# Fitting a nanobody to a clostridial Hpt domain

The surface covered by this nanobody was mostly helical, with exposed hydrophobic side chains among polar and charged ones. It belongs to an Hpt domain-containing protein from Clostridia, and the sequence shown may be just one domain of it.

Target: MEKAKLTVAGVNLHSGMERFMNNEGLYETFLLKFPRDLNMERLRQALAEEEASLAFRVAHTLLGIAANLSMESLYEVLRPATEALREGNIALAKKLMPRVEEAYLLIIEALK

Starting nanobody: EVQLVESGGGLVQAGGSLRLSCVASGIDIDVHIIAWYRQPPGNERDWVATIFQDIIDYADSVKGRFTVSRDNAKNTLYLQMNSLEPEDTATYYCWDQPNMIWGQGTLVTVSS

Folding the sequences together gives this model.
Amino acid sequence: MEKAKLTVAGVNLHSGMERFMNNEGLYETFLLKFPRDLNMERLRQALAEEEASLAFRVAHTLLGIAANLSMESLYEVLRPATEALREGNIALAKKLMPRVEEAYLLIIEALK
Amino acid sequence: EVQLVESGGGLVQAGGSLRLSCVASGIDIDVHIIAWYRQPPGNERDWVATIFQDIIDYADSVKGRFTVSRDNAKNTLYLQMNSLEPEDTATYYCWDQPNMIWGQGTLVTVSS
Repeated sequence: MEKAKLTVAGVNLHSGMERFMNNEGLYETFLLKFPRDLNMERLRQALAEEEASLAFRVAHTLLGIAANLSMESLYEVLRPATEALREGNIALAKKLMPRVEEAYLLIIEALK
Repeated sequence: EVQLVESGGGLVQAGGSLRLSCVASGIDIDVHIIAWYRQPPGNERDWVATIFQDIIDYADSVKGRFTVSRDNAKNTLYLQMNSLEPEDTATYYCWDQPNMIWGQGTLVTVSS
């Protein structure tokens, strides 16, 4: 696992270690499982189908994962999209998604 | 306000079973990484297990004997403890990882 790539991708490794009670092996375990999480794919699909309630639940779940793992860059761009979906505003959420996608893909690349 | 309340502790004979509950309020456990820790008498808190969605990881000392599950409708995390040994005697805590909040704990005593 490349700590420098993760930092560039906007993962706060210090905060993450703190959240995992300084258990580095456990933090690494959950980071390495993140690419298997299906919520980004489910979010894309829900937005394409204009299912605002499902899109919100999925975005909210992904936002929680980002907070849990200290993925700060992803969290900050996903938060306003999640709030737009809470209000049923799919058009605004779709407008915000390119930044969400960029932040997400940087993390996925860092975890290869 | 985030609150975690553990219950289900008690006295059990070696080889026995016990199920602990952790009821959460102020958070949605479906989107939080939540862990079980235990503190044996006179010792530090030791990690037991962590759960997020379908991802569960266990300390080696409890693998095969302990199972974590949750009920999202009740916002409750469970720890099923089988084949209990005197070494499992401890106060068991749940831990809400993103907020770094402990419950008050529930005492498990395993007698010979």

Initially, the nanobody's CDR1 loop lay against target Phe20, His60, Thr61 and Asn68. CDR2 covered target Leu26, Phe30, Lys33 and Ile65, while CDR3 met target Arg19, Phe20, Met21 and Asn68.

All structures and binding effects here were computed, not measured. Each trial mutated the best nanobody so far, called the reference. Numbering is sequential along each chain and follows no antibody scheme.

## 1. Val31Phe + Ile33Pro

Predicted affinity fell sharply with Val31Phe + Ile33Pro. Both original residues had contacted target Asn68, but the mutant could not be placed reliably. Proline lacks a backbone NH and may have distorted CDR1, although its effect was not isolated.

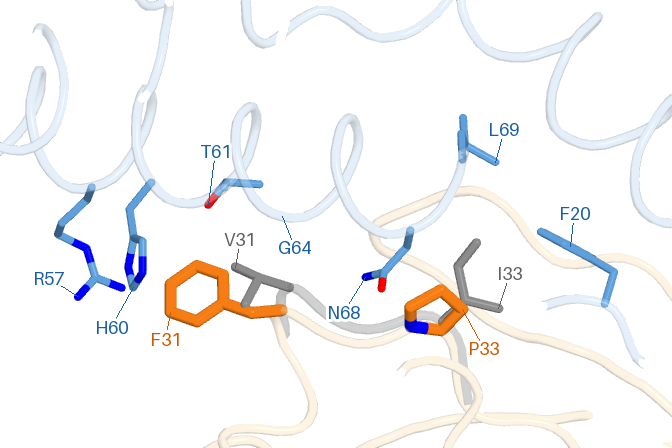
Val31Phe + Ile33Pro near target Phe20, His60 and Asn68, with old side chains gray, new ones orange and target residues blue. Only one of the repeated predictions is pictured each time, with dashes for its possible hydrogen bonds; the description keeps to bonds found in a majority of the models.

## 2. Asp57Glu + Pro98Leu

Asp57Glu + Pro98Leu raised predicted affinity greatly and became the reference. In CDR2, Asp57 had touched only target Leu26. Glutamate, one carbon longer, also reached target Thr29 and Phe30 and formed a salt bridge with Lys33. In CDR3, Leu98 kept the backbone hydrogen bond to target Arg19 and rested against Ala67 instead of Asn68. Either mutation could have contributed.

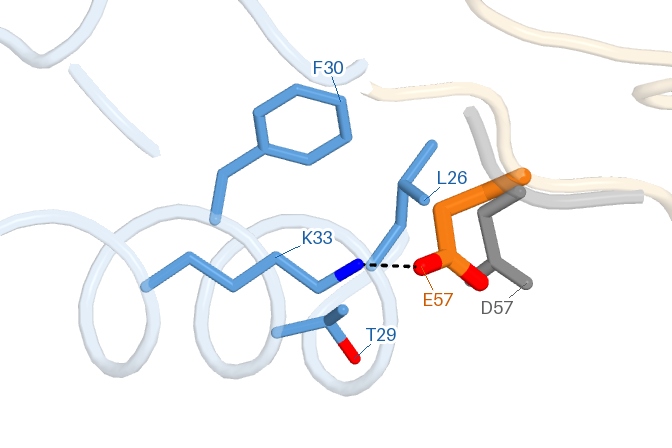
Asp57Glu beside target Leu26, Thr29, Phe30 and Lys33.

## 3. Gln97Leu + Leu98Ser

With Gln97Leu + Leu98Ser, predicted affinity fell steeply. Binder Leu97 stayed against target Arg19 and Phe20 but lost glutamine's hydrogen bond to the Asn68 backbone, while the serine gave up target Ala67. New backbone hydrogen bonds apparently did not compensate.

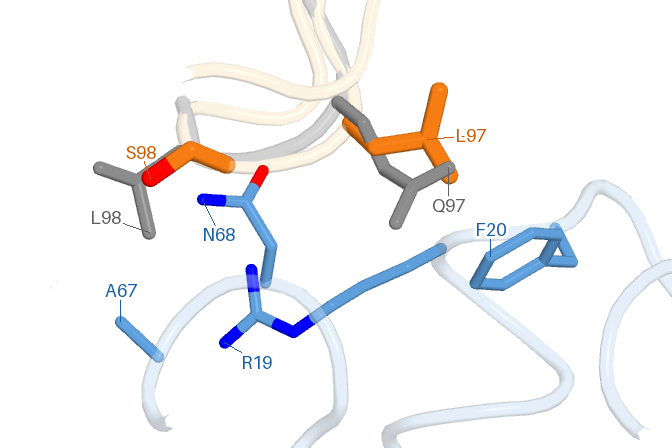
Gln97Leu + Leu98Ser with target Arg19, Phe20, Ala67 and Asn68.

## 4. Ile33Val + Met100Asp

Ile33Val + Met100Asp lowered predicted affinity. The smaller CDR1 residue kept target Asn68 and exchanged Phe30 for Phe20. In CDR3, methionine had touched target Glu18, whereas aspartate found no stable partner, perhaps because the two acids repelled each other. Framework residues Tyr37 and Trp102 also lost contact with target Met21.

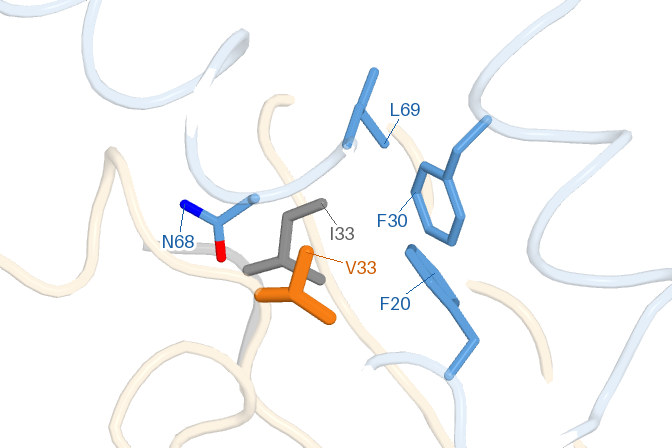
Ile33Val among target Phe20, Phe30, Asn68 and Leu69.

## 5. Gln97Phe

Predicted affinity fell with Gln97Phe. The ring lay against target Arg19 and Phe20, as glutamine had, but a backbone hydrogen bond to Arg19 replaced the bond to Asn68. Although other binder residues gained contacts, a bulky ring may have fitted this part of CDR3 poorly.

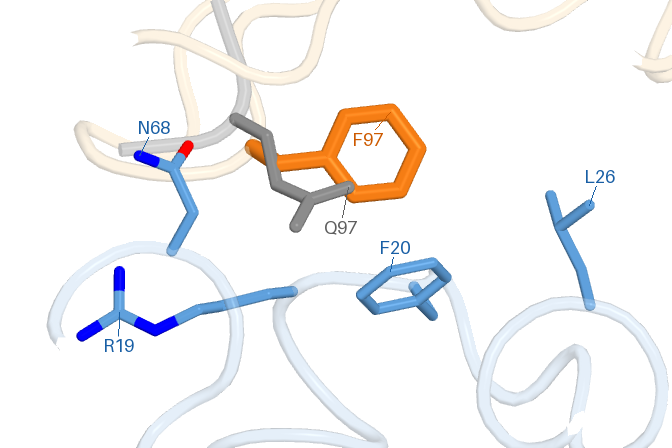
Gln97Phe near target Arg19, Phe20 and Asn68.

## 6. Glu57Thr

Glu57Thr brought predicted affinity down. The short, neutral threonine retained target Leu26 but lost Thr29, Phe30 and the salt bridge to Lys33. This single mutation suggested that glutamate's reach, its charge or both were useful to CDR2.

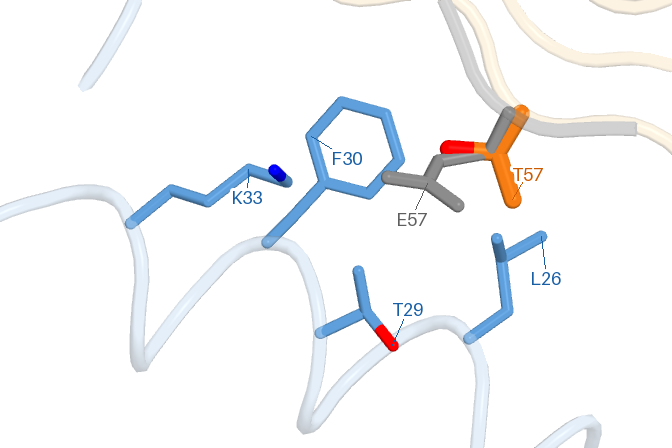
Glu57Thr facing target Leu26, Thr29, Phe30 and Lys33.

## 7. Thr50Asp + Glu57Arg

A large fall in predicted affinity followed Thr50Asp + Glu57Arg. No dependable binding arrangement emerged, so only the old contacts offered clues. Aspartate would put a charge where threonine had touched target Phe30, and arginine would bring positive charge toward target Lys33 in place of a salt bridge.

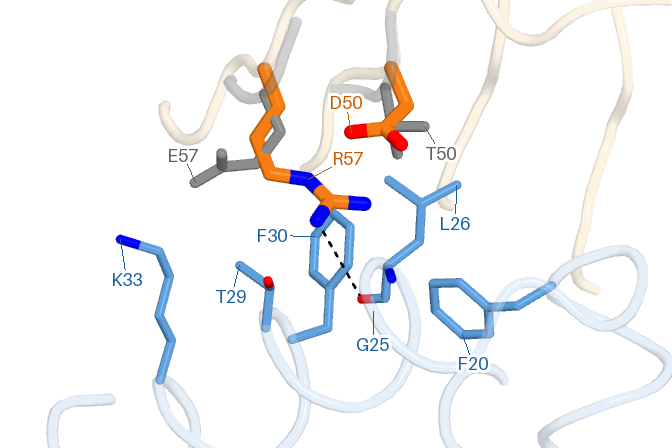
Thr50Asp + Glu57Arg with target Leu26, Phe30 and Lys33.

## 8. Gln97Gly

Predicted affinity rose with Gln97Gly, which was carried forward. Glycine gave up glutamine's side-chain contacts with target Arg19, Phe20 and Asn68, and hydrogen-bonded to Arg19 through its backbone. Binder Phe52 gained target Phe30 and Asn68, while binder Ile33 shifted from target Phe30 to Phe20. Leucine and phenylalanine had made the Arg19 bond too, so the benefit more likely came from glycine's small size or backbone freedom.

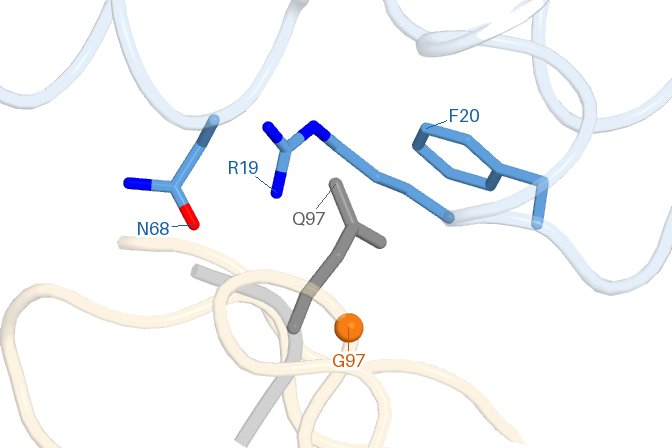
Gln97Gly beside target Arg19, Phe20 and Asn68.

## 9. Gly97Pro

Gly97Pro sent predicted affinity sharply down. Proline kept the backbone bond to target Arg19 and added packing there. However, binder Phe52, Trp95 and Met100 lost their packing against target Asn68, Arg19 and Glu18, respectively. The rigid ring may have prevented a loop shape that glycine allowed.

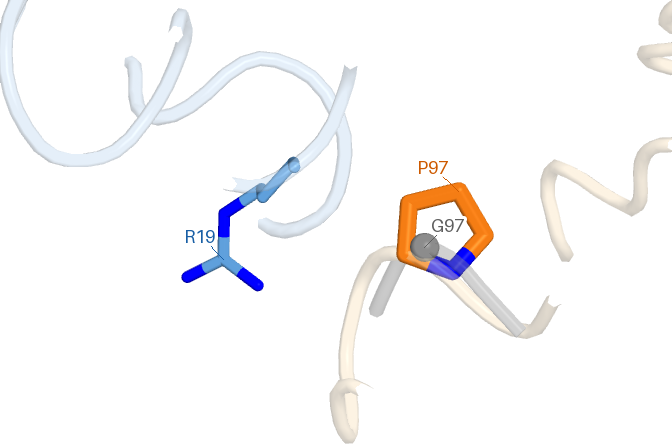
Gly97Pro next to target Arg19.

## 10. Phe52Arg + Glu57Ala

Predicted affinity dropped heavily with Phe52Arg + Glu57Ala, and the modelled complex was too uncertain to interpret. The phenylalanine had covered target Phe30, Ile65 and Asn68, a largely nonpolar patch probably ill suited to arginine. Alanine also could not form the salt bridge to target Lys33.

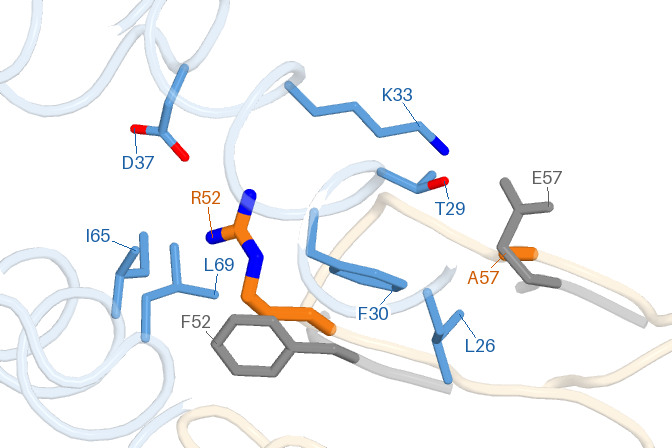
Phe52Arg + Glu57Ala near target Phe30, Lys33 and Ile65.

## 11. Val31Phe + Ile33Leu

Val31Phe + Ile33Leu lifted predicted affinity, and both mutations joined the reference. Binder Val31 had offered only a backbone hydrogen bond to target Asn68. Phenylalanine kept it and added target His60, Leu63 and Gly64, where glycine's lack of a side chain plausibly left room for a ring. Binder Leu33 preserved isoleucine's contacts. In hindsight, proline was the likelier problem in trial 1, although the reference had changed since then.

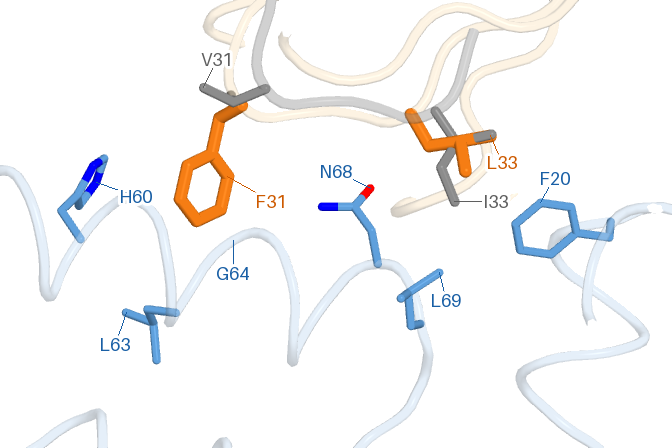
Val31Phe + Ile33Leu with target Phe20, His60, Leu63, Gly64 and Asn68.

## 12. Gly97Arg + Met100Ala

With Gly97Arg + Met100Ala, predicted affinity fell a long way. Arginine gained contacts with target Phe20 and Asn68 but brought its charge close to Arg19, a likely repulsion. Alanine lost methionine's contacts with target Glu18 and Arg19, and binder Trp95 and Leu98 lost their hydrogen bonds to that same arginine.

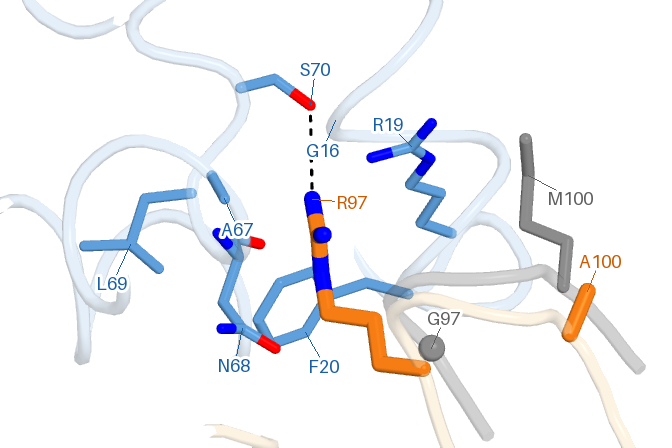
Gly97Arg + Met100Ala around target Arg19, Phe20 and Asn68.

## 13. Phe31Tyr + Phe52Trp

Phe31Tyr + Phe52Trp reduced predicted affinity. Tyrosine added hydrogen bonds to the backbone of target His60 and Gly64 but lost Leu63. Tryptophan kept phenylalanine's partners and added target Leu69. These contacts did not clearly explain the fall.

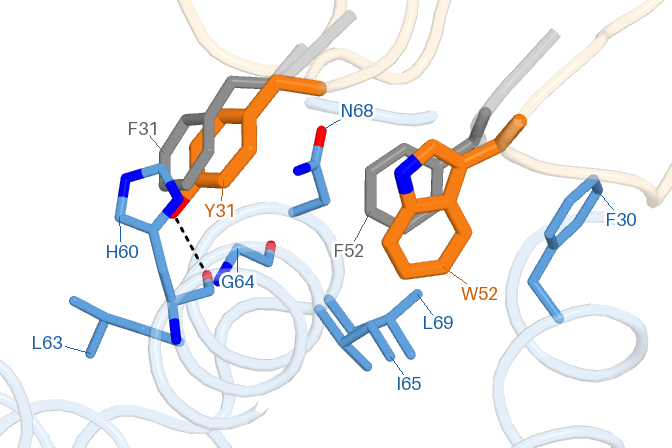
Phe31Tyr + Phe52Trp against target Phe30, His60, Gly64 and Leu69.

## 14. Phe52Leu + Met100Arg

Predicted affinity rose with Phe52Leu + Met100Arg, making this the reference. Leucine kept target Phe30 and Asn68 and traded Ile65 for Leu69, while neighbouring binder Gln53 gained target Thr61. Where methionine had simply packed, arginine formed a salt bridge with target Glu18 and a hydrogen bond to Ser15. Those bonds may have offset its closeness to the positive target Arg19, but neither mutation was tested alone.

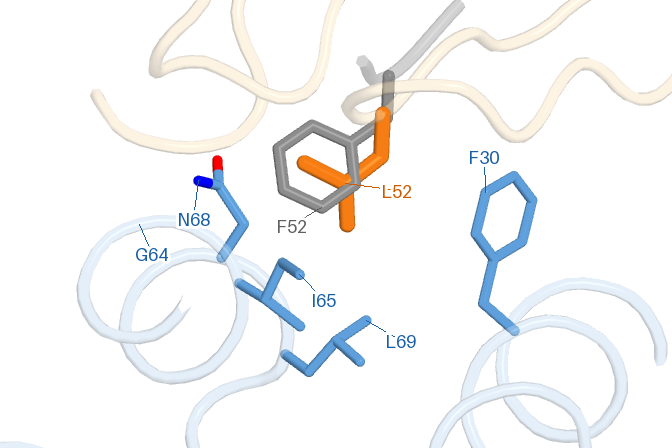
Phe52Leu among target Phe30, Ile65, Asn68 and Leu69.

## 15. Thr50Asp + Gly97Gln

Thr50Asp + Gly97Gln caused a steep fall in predicted affinity. Aspartate stayed against target Phe30, probably a poor setting for a charge. Glutamine recovered its old contacts but undid the favorable mutation of trial 8. Hydrogen bonds from binder Trp95 to target Arg19 and from binder Arg100 to target Ser15 also disappeared.

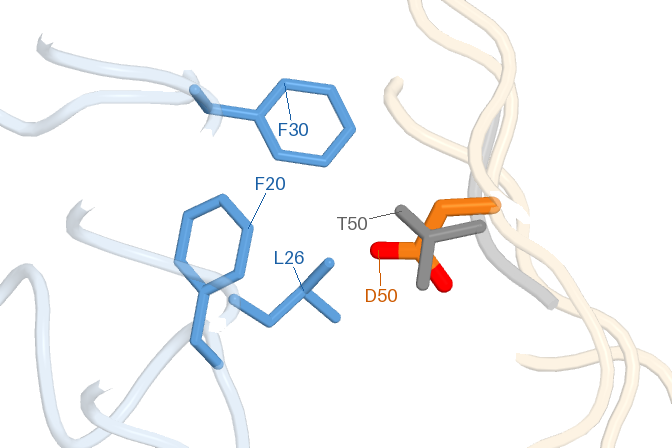
Thr50Asp near target Phe20, Leu26 and Phe30.

## 16. Gln53Ser + Trp95Phe

Predicted affinity was about the same with Gln53Ser + Trp95Phe, so the reference stood. Serine kept target Ile65 but lost Thr61. Phenylalanine kept target Met21 but lost tryptophan's packing and hydrogen bond with Arg19. Those contacts may have been dispensable, or their loss balanced by binder Arg100 no longer lying near target Arg19.

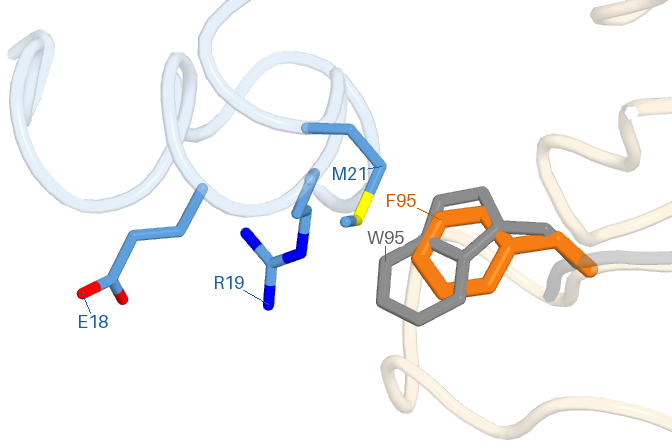
Trp95Phe beside target Glu18, Arg19 and Met21.

## 17. Ile55Val + Leu98Tyr

Ile55Val + Leu98Tyr left predicted affinity essentially unchanged and was not kept. The shorter valine held target Phe30 but lost Lys33. Tyrosine retained target Ala67 and Asn68 and added a backbone hydrogen bond to Arg19. The two effects may have been small, or may have cancelled.

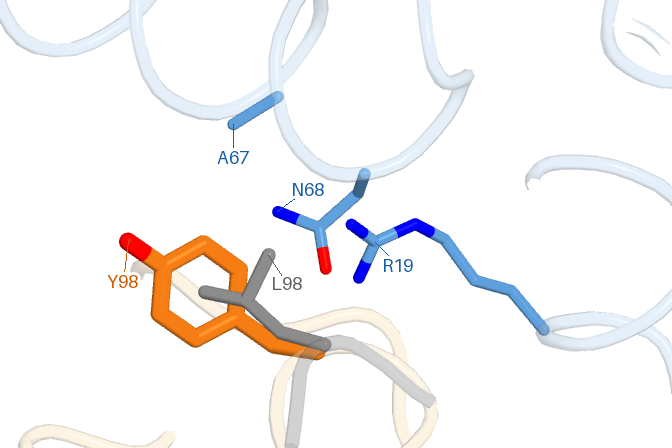
Leu98Tyr with target Arg19, Ala67 and Asn68.

## What this target wants from a binder

The best design came from trial 14, with predicted affinity far above that of the start and a confidently modelled interface. It carried Val31Phe + Ile33Leu + Phe52Leu + Asp57Glu + Gln97Gly + Pro98Leu + Met100Arg.

Final nanobody: EVQLVESGGGLVQAGGSLRLSCVASGIDIDFHLIAWYRQPPGNERDWVATILQDIIEYADSVKGRFTVSRDNAKNTLYLQMNSLEPEDTATYYCWDGLNRIWGQGTLVTVSS

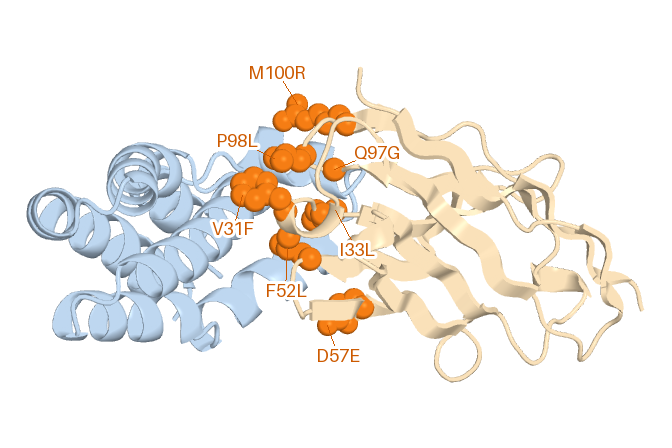
The final complex, with the target pale blue, the binder pale orange and side chains that differ from the start as orange spheres.

The predictions favored hydrophobic cover for the target's helices: binder Phe31 over target His60, Leu63 and Gly64, and leucines at binder positions 33 and 52 against target Phe20, Phe30 and Leu69. CDR1 backbone bonds held target Asn68, while framework aromatics covered target Met21 and Leu26.

They also favored long side chains of complementary charge, with binder Glu57 reaching target Lys33 and binder Arg100 reaching target Glu18. At binder position 97, glycine was preferred. Single mutations supported only Glu57 and Gly97, as the other gains came in pairs. Binder positions 53, 55, 95 and 98 tolerated the paired swaps of trials 16 and 17.

The predictions argued against a bulky or rigid residue at binder position 97 and against losing the glutamate at 57. On the less direct evidence of paired mutations, they also disfavored proline at 33, aspartate at 100, and charges at 50 or 52 facing the target's hydrophobic patch.